User: The target is antibiotic biosynthesis monooxygenase from Gammaproteobacteria.

Target sequence: MAIGIIARLKIKEGMNEEFEGIFLKLQAAVAEKEPGNNFYALHKSADDPQTYVVLEQYSDEDALKAHGGSDHFRSLGREMGKCMDGGPQLEQMQAV

Starting nanobody, numbered sequentially along the chain: EVQLVESGGGLVQAGDSLRLSCTASGRIISVLDKAWFRQAPGKEREFVSVISNDGGSTDYADSVRGRFSISADSAKNTVYLQMNSLKPEDTAVYYCAVTWVDSEGTDYDDWQISHWGQGTQVTVSS

Folding the sequences together gives this model.
Amino acid sequence: MAIGIIARLKIKEGMNEEFEGIFLKLQAAVAEKEPGNNFYALHKSADDPQTYVVLEQYSDEDALKAHGGSDHFRSLGREMGKCMDGGPQLEQMQAV
Amino acid sequence: EVQLVESGGGLVQAGDSLRLSCTASGRIISVLDKAWFRQAPGKEREFVSVISNDGGSTDYADSVRGRFSISADSAKNTVYLQMNSLKPEDTAVYYCAVTWVDSEGTDYDDWQISHWGQGTQVTVSS
């Protein structure tokens, strides 16, 4: 059963462009290396320029674990972490 | 939204045992690893233990290895920390946490922790 993820991110003042650039590299790596990812898309809040939401979907739990443990996610995640104000707020859902 | 609630803290004497529980409410993120951290007065929060989502892998800070044991009950959405042979230096607020990725060793950055519990006080008197 496919798994949906909403990840809400807060970005430090002045770091938006750097964050977006790193995310685009991550998105490309996910598309290339994670056959179990269905989509991985960054959205910027209309109300708060420092708030972003990543919408994600994985074919199953194994695919989600592969994402979380992947070298590209860990390395680019560390770079994105320098731009972030705290950790992501995550919500996991089942696709219907 | 995931909420993590710790329980089981209290005042005990050196050499005693104590079992902490952390129960998730709301939608649990079942594929994330679960961890315990602690913060002693005037000190930074430090890693204590982690258990993988499937329960097959555990790790511990050197200061507690051999004395503390982490376990999970997925049917109850609960993670446990069994603390044996408690010492006064184990006195701290203990926090349950959910991590998005495996940390290498005990080095956890803020971006890796998606949810923190409120904490439960453990006090070990000499």

Reply: Every structure and binding effect described here is predicted by computation rather than measured.

User: The first round swaps the binder's asparagine 53 to phenylalanine in CDR2 and aspartate 109 to leucine in CDR3. What happens?

Reply: The pair outperforms the start in silico and becomes the reference. Asn53 has no stable partner, whereas Phe53 lies against the target's Lys65, Gly68 and Gly69. Glycines leave the helix backbone exposed, which plausibly suits a flat ring. Binder Val101 also gains contact with target Arg78. Position 109 stays clear of the target, so Phe53 is the likelier contributor, though the swaps are not tested separately.

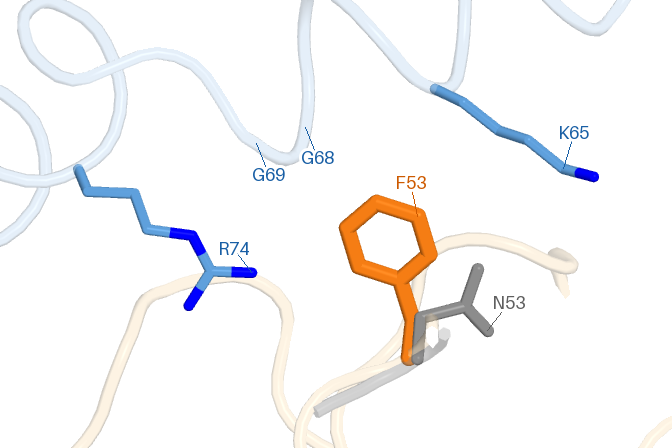
Asparagine 53 to phenylalanine near target Lys65, Gly68, Gly69 and Arg74, with the old binder overlaid on the new pose, the old side chain gray, the new one orange and target residues blue. Each close-up shows one of several predicted models, with close polar atoms joined by dashes; the text goes by what most predictions agree on, which may be fewer bonds.

User: What about leucine 32 to valine in CDR1, with aspartate 102 to phenylalanine in CDR3?

Reply: It scores about level with the reference, which stays. Val32 only grazes target Leu90, where Leu32 rests firmly, and Phe102 gives up salt bridges to target Arg74 and Arg78. The binder shifts, and its Ser30 and Gln112 find new hydrogen bonds that may offset those losses.

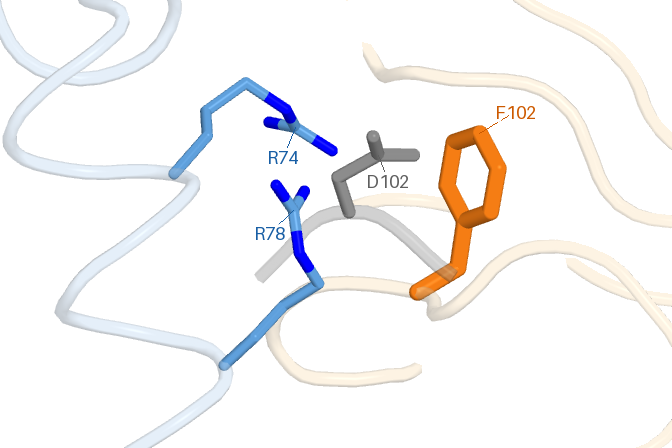
Aspartate 102 to phenylalanine beside target Arg74 and Arg78.

User: And isoleucine 113 to serine with serine 114 to alanine, both in CDR3?

Reply: That is a large predicted loss. In the reference, Ile113 brushes the target loop at Gly87 and Pro88, and Ser114 hydrogen-bonds to the Pro88 backbone. Alanine lacks the hydroxyl for that bond, but the variant cannot be placed reliably, so the cause is uncertain.

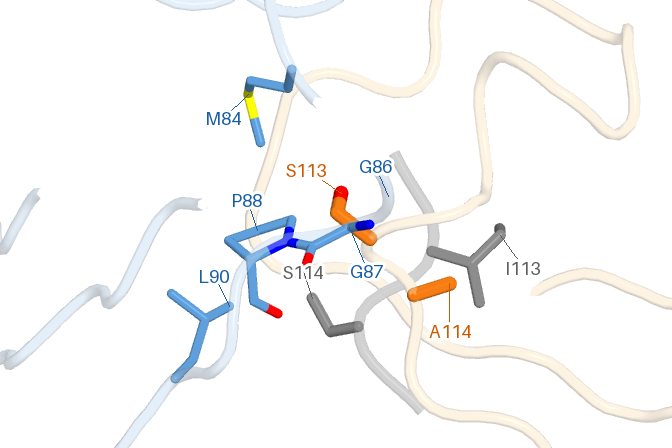
Isoleucine 113 to serine and serine 114 to alanine, overlaid on the earlier pose near target Gly87, Pro88 and Leu90.

User: In CDR1, how do arginine 27 to glycine and serine 30 to glycine fare?

Reply: They score below the reference. Position 27 keeps its faint contact with target Gln92, but Gly30 loses the serine's hydrogen bond to target Glu61. That loss, or a floppier loop, may outweigh a new contact between binder Ile28 and target Ile5.

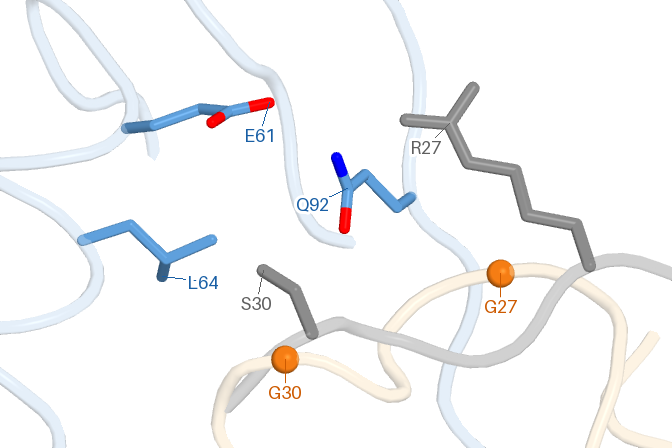
Serine 30 to glycine and arginine 27 to glycine, with target Glu61, Leu64 and Gln92.

User: What of arginine 27 to histidine and isoleucine 29 to histidine, in the same loop?

Reply: The calculation disfavors them. His27 sits closer against target Gln92 than the arginine does. However, Ile29 nestles among the target's strand residues Ile5, Leu90, Glu91 and Gln92, and His29 holds none of them. A more polar ring probably suits this partly hydrophobic patch less well.

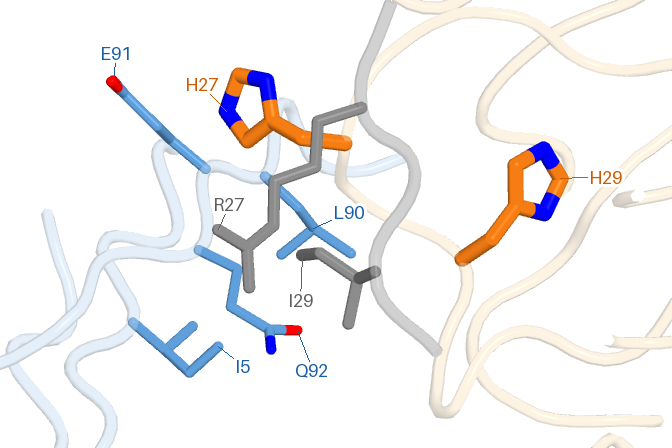
Isoleucine 29 to histidine and arginine 27 to histidine, with target Ile5, Leu90, Glu91 and Gln92.

User: Suppose the swaps are isoleucine 29 to valine and phenylalanine 53 to tyrosine?

Reply: The result is a poorer predicted binder. The shorter Val29 loses the strand contacts, and Tyr53 leaves the target's Lys65, Gly68 and Gly69, merely skimming Arg74. The added hydroxyl may fit badly against the helix, though either swap could be responsible. Binder Trp100 picks up target Gly68, apparently too little to compensate.

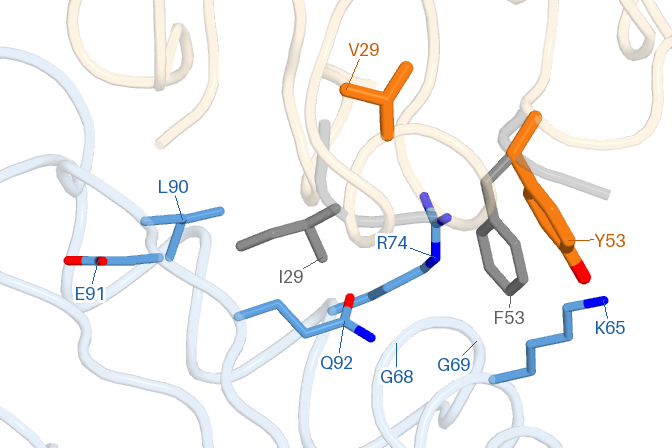
Phenylalanine 53 to tyrosine and isoleucine 29 to valine, with target Lys65, Gly68, Gly69, Arg74 and Leu90 to Gln92.

User: How about phenylalanine 53 to tryptophan, with tryptophan 111 to glycine in CDR3?

Reply: This pair underperforms in silico. Trp53 covers the same helix residues as Phe53. Gly111 makes backbone hydrogen bonds with target Gly86 and Gly87, but the ring that lay against target Arg78 and Gly81 is gone, and binder Val101 loses target Gly77. The contacts point more toward CDR3 as the cause.

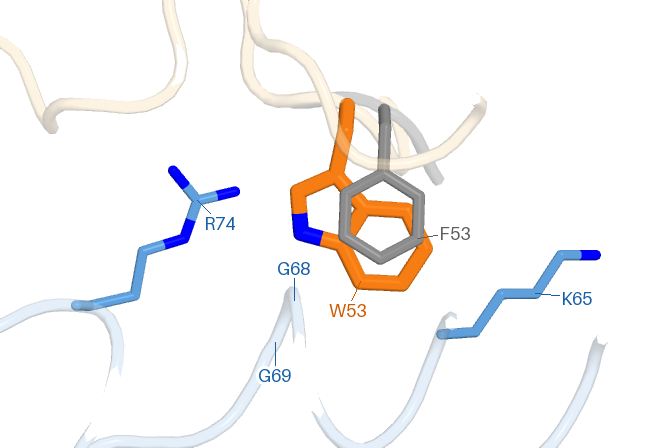
Phenylalanine 53 to tryptophan beside target Lys65, Gly68, Gly69 and Arg74.

User: And phenylalanine 53 to tyrosine together with serine 114 to aspartate?

Reply: It scores far below the reference. No dependable pose emerges, so the fate of Phe53's helix contacts and Ser114's bond to target Pro88 is unknown. Aspartate's charged side chain cannot donate a hydrogen bond to a backbone carbonyl, which may be part of the problem.

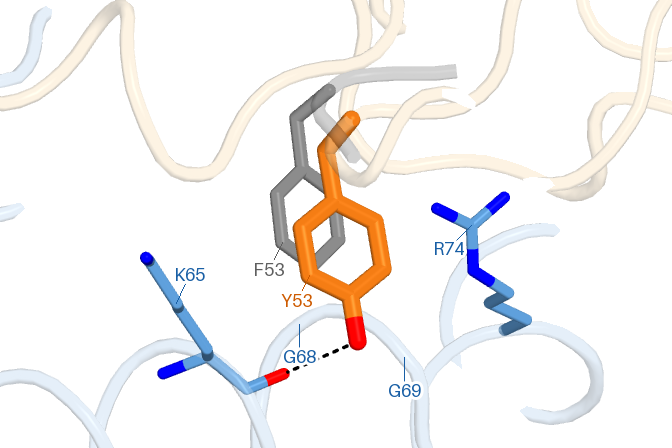
Phenylalanine 53 to tyrosine, with target Lys65, Gly68, Gly69 and Arg74.

User: What comes of phenylalanine 53 to valine plus tryptophan 100 to valine in CDR3?

Reply: A predicted loss. Val53 reaches only Lys65 on the target helix, and Val100 keeps target Phe73 and Leu90 but loses Pro88. The binder repositions, and its Asp33 loses a salt bridge to target Arg74. The valines seem too small to cover what the rings do.

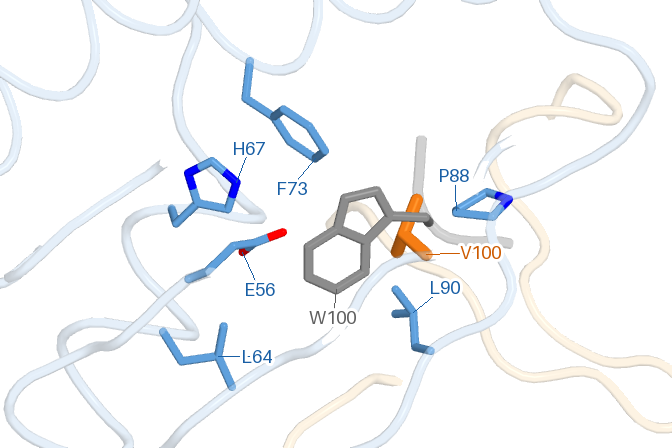
Tryptophan 100 to valine among target Leu64, His67, Phe73, Pro88 and Leu90.

User: Next is valine 31 to isoleucine in CDR1, with phenylalanine 53 to methionine. How does it compare?

Reply: It is disfavored by the calculation. Ile31 keeps the valine's contact with target Leu64 but loses Lys65, while Met53 touches the same residues as Phe53. These small differences explain little, though a flexible chain may cover the glycines less well than a rigid ring.

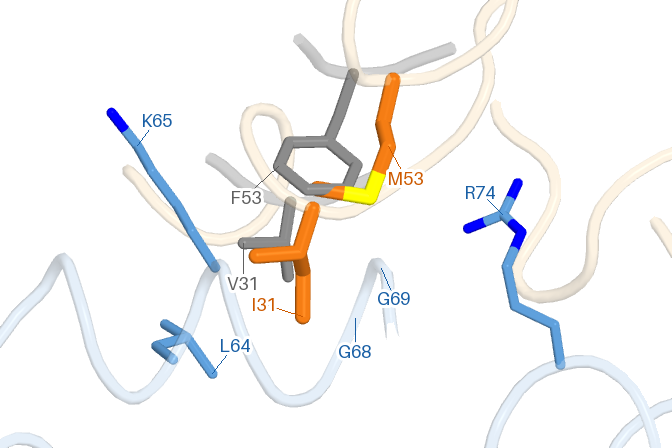
Phenylalanine 53 to methionine and valine 31 to isoleucine, with target Leu64, Lys65, Gly68 and Gly69.

User: What about valine 31 to threonine and aspartate 102 to proline?

Reply: They score above the reference, and both carry forward. Thr31, shaped much like valine, keeps target Leu64 and Lys65. Pro102 gives up the aspartate's salt bridges but still leans on target Arg74, and its backbone hydrogen-bonds to target Arg78. Proline may stiffen CDR3 in a useful shape, although the credit belongs to the pair.

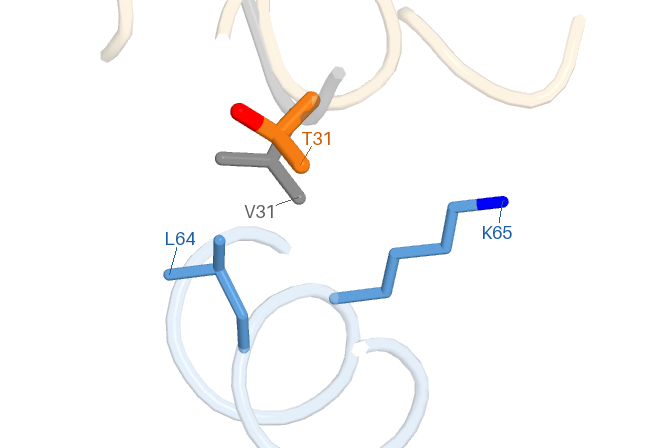
Valine 31 to threonine beside target Leu64 and Lys65.

User: From there, what do aspartate 33 to asparagine in CDR1 and proline 102 to serine do?

Reply: They underperform badly in silico. Both original residues engage target Arg74, Asp33 through a salt bridge and Pro102 through close contact. The swaps remove a charge and a backbone restraint together, which may matter, but there is no trustworthy pose to confirm it.

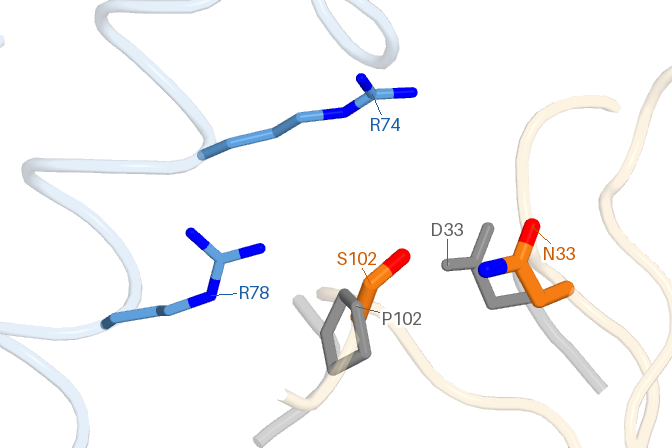
Proline 102 to serine and aspartate 33 to asparagine, with target Arg74 and Arg78.

User: And arginine 27 to lysine with aspartate 33 to serine?

Reply: This is a far poorer predicted binder. Lys27 grazes target Gln92 just as arginine does, while Ser33 loses the salt bridge to target Arg74. The binder's Ile113 and Ser114 also lose hydrogen bonds to the target loop, though its Trp111 gains contacts. The missing charge at 33 is a plausible cause.

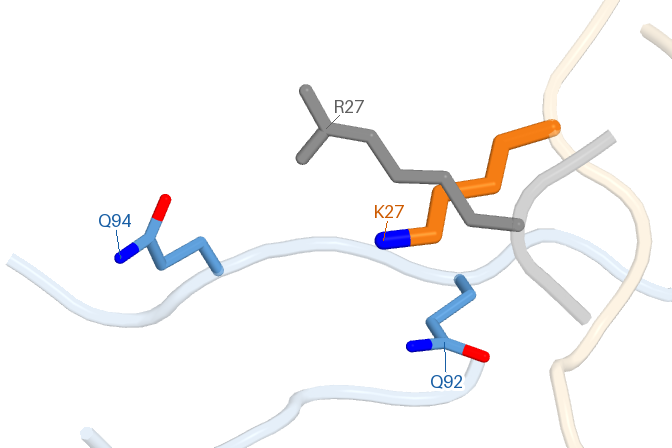
Arginine 27 to lysine near target Gln92 and Gln94.

User: How does a round with isoleucine 29 to valine and serine 114 to threonine go?

Reply: It brings a predicted gain and becomes the reference. Ile29 has already lost steady contact in the preceding reference, and Val29 has none either, so shortening it may now cost little. Thr114 trades the serine's hydrogen bond for a snug fit against target Pro88 and Leu90, plausibly through its extra methyl group. Binder Ile28 gains a backbone hydrogen bond to target Gln92, while binder Ile113 loses its bond to target Gly87.

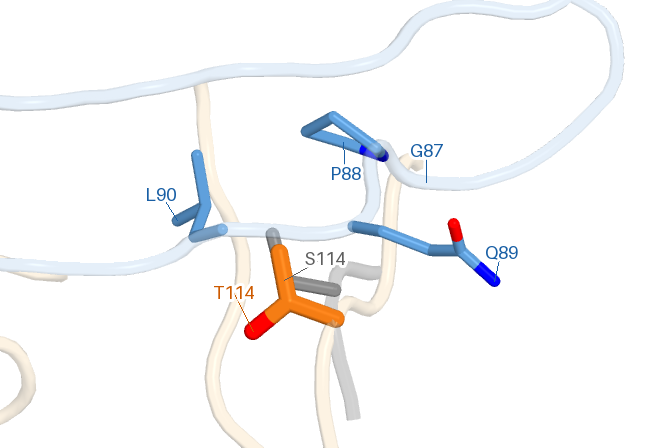
Serine 114 to threonine beside target Gly87, Pro88, Gln89 and Leu90.

User: Within CDR3, what about threonine 106 to aspartate and tryptophan 111 to glycine?

Reply: The variant scores below the reference. Position 106 has no lasting contact either way. Trp111 by now only brushes target Gly86, and Gly111 lightly touches that region. Yet the neighboring binder Gln112 loses its hold on target Gly81 and Met84, suggesting that the tryptophan helps shape the loop.

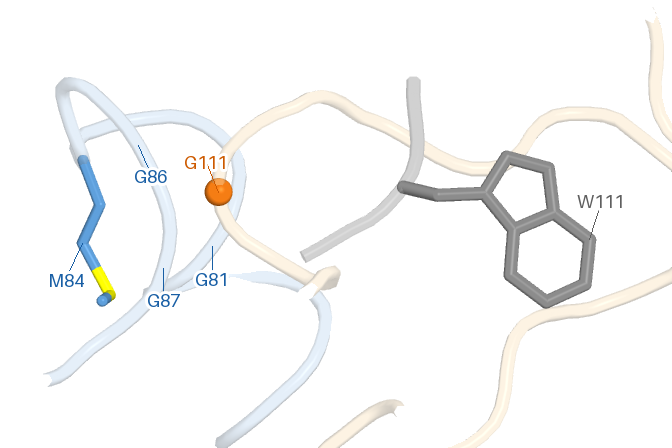
Tryptophan 111 to glycine near target Gly81, Met84, Gly86 and Gly87, with the old binder overlaid on the new pose.

User: And if tryptophan 111 to glycine comes with aspartate 107 to tyrosine, also in CDR3?

Reply: The calculation strongly disfavors it. Neither residue at 107 engages the target, and Gly111 forms a backbone hydrogen bond with target Gly87. Despite some new contacts, binder Phe53, Val101 and Gln112 lose target Lys65, Phe73 and Gly81, respectively. A change in loop shape may be spreading across the interface.

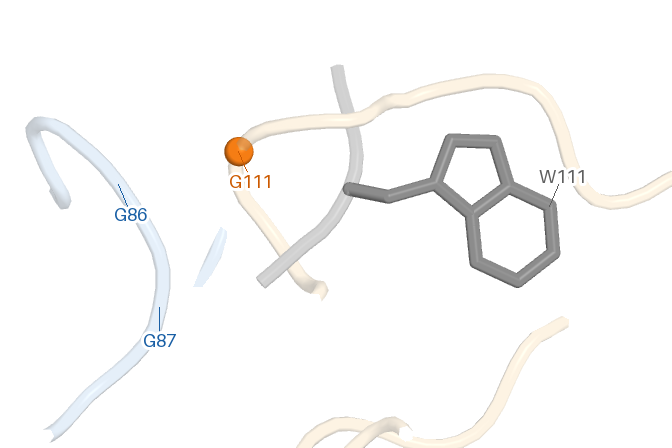
Tryptophan 111 to glycine beside target Gly86 and Gly87.

User: What happens with arginine 27 to glutamate and phenylalanine 53 to threonine?

Reply: The predicted loss is large. In this reference Arg27 forms a salt bridge with target Glu61, whereas Glu27 puts a like charge there, although it hydrogen-bonds to target Gln92. Thr53 only skims target Gly68 and Arg74. Repulsion and the loss of the ring on the helix probably both contribute.

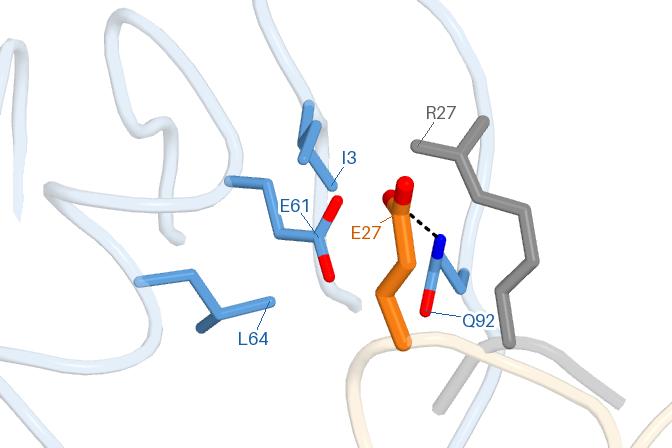
Arginine 27 to glutamate among target Ile3, Glu61, Leu64 and Gln92.

User: How about aspartate 33 to glutamate with proline 102 to aspartate?

Reply: It falls far below the reference in silico. Glu33 keeps the charge but loses the salt bridge to target Arg74. Asp102 bridges to that arginine instead, the pose moves, and binder Ile28 and Gln112 lose hydrogen bonds. The exact placement of the negative charge seems to matter, though losing proline may also count.

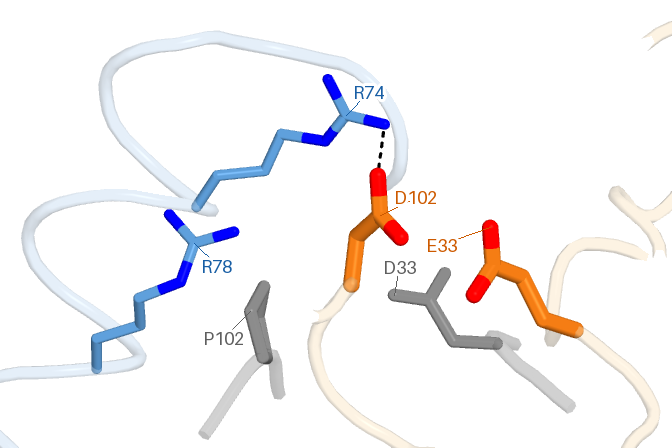
Proline 102 to aspartate and aspartate 33 to glutamate, with target Arg74 and Arg78.

User: And threonine 31 to valine with isoleucine 113 to lysine?

Reply: That makes a much poorer predicted binder. Val31 keeps target Leu64 and adds Lys65. Where Ile113 just brushes target Gly87, Lys113 presses against Gly81 and Gly86 and brings its positive charge near target Lys12. Binder Trp100 loses target Met80 and Met84, so repulsion may be unsettling the hydrophobic contacts.

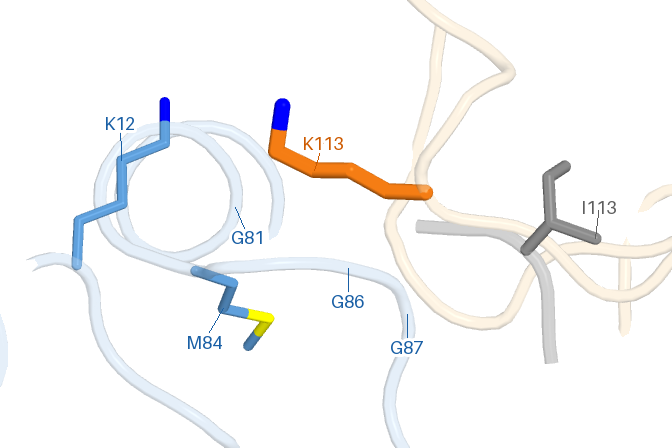
Isoleucine 113 to lysine near target Lys12, Gly81, Met84, Gly86 and Gly87.

User: Which design comes out best overall?

Reply: The reference from round fourteen, which scores far above the start, with moderate confidence in its predicted interface. It carries isoleucine 29 to valine, valine 31 to threonine, asparagine 53 to phenylalanine, aspartate 102 to proline, aspartate 109 to leucine and serine 114 to threonine.

Its sequence: EVQLVESGGGLVQAGDSLRLSCTASGRIVSTLDKAWFRQAPGKEREFVSVISFDGGSTDYADSVRGRFSISADSAKNTVYLQMNSLKPEDTAVYYCAVTWVPSEGTDYLDWQITHWGQGTQVTVSS

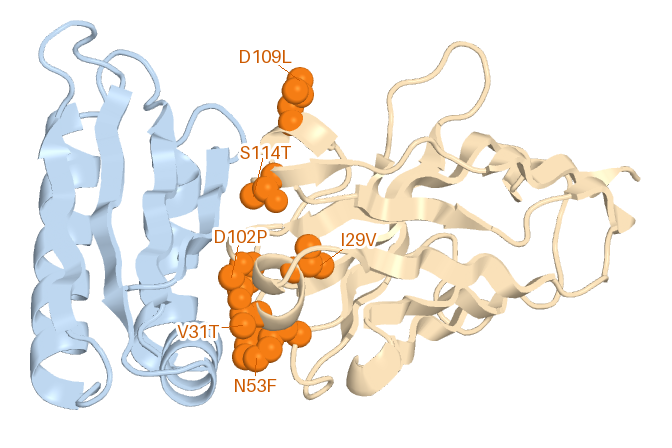
The whole final complex, with the target pale blue, the binder pale orange and side chains that differ from the start as orange spheres.

User: What does this target want from a binder?

Reply: Because the swaps come in pairs, preferences at single positions are inferences. Along the target's helices, the predictions favor phenylalanine at binder position 53 over Lys65, Gly68 and Gly69, and a small branched residue at 31 against Leu64. Target Arg74 appears best served by the short acidic Asp33, with Pro102 alongside, and target Glu61 by the positive Arg27.

The hydrophobic center of the modelled interface is binder Trp100, against target Leu9, Met80, Met84, Pro88 and Leu90. The binder's Ile28, Leu32 and Thr114 add nonpolar contact around Leu90, its Val101 covers target Phe73 and Gly77, and its Gln112 hydrogen-bonds to the backbone of target Gly81.

The predictions disfavor designs that replace binder Phe53 or Asp33, even with close relatives, shrink Trp100, or put alanine or aspartate at 114. They also argue against like charges near target Glu61 or Lys12, and for keeping the bulky binder residues Trp111 and Ile113, which touch the target only lightly but may hold CDR3 in shape.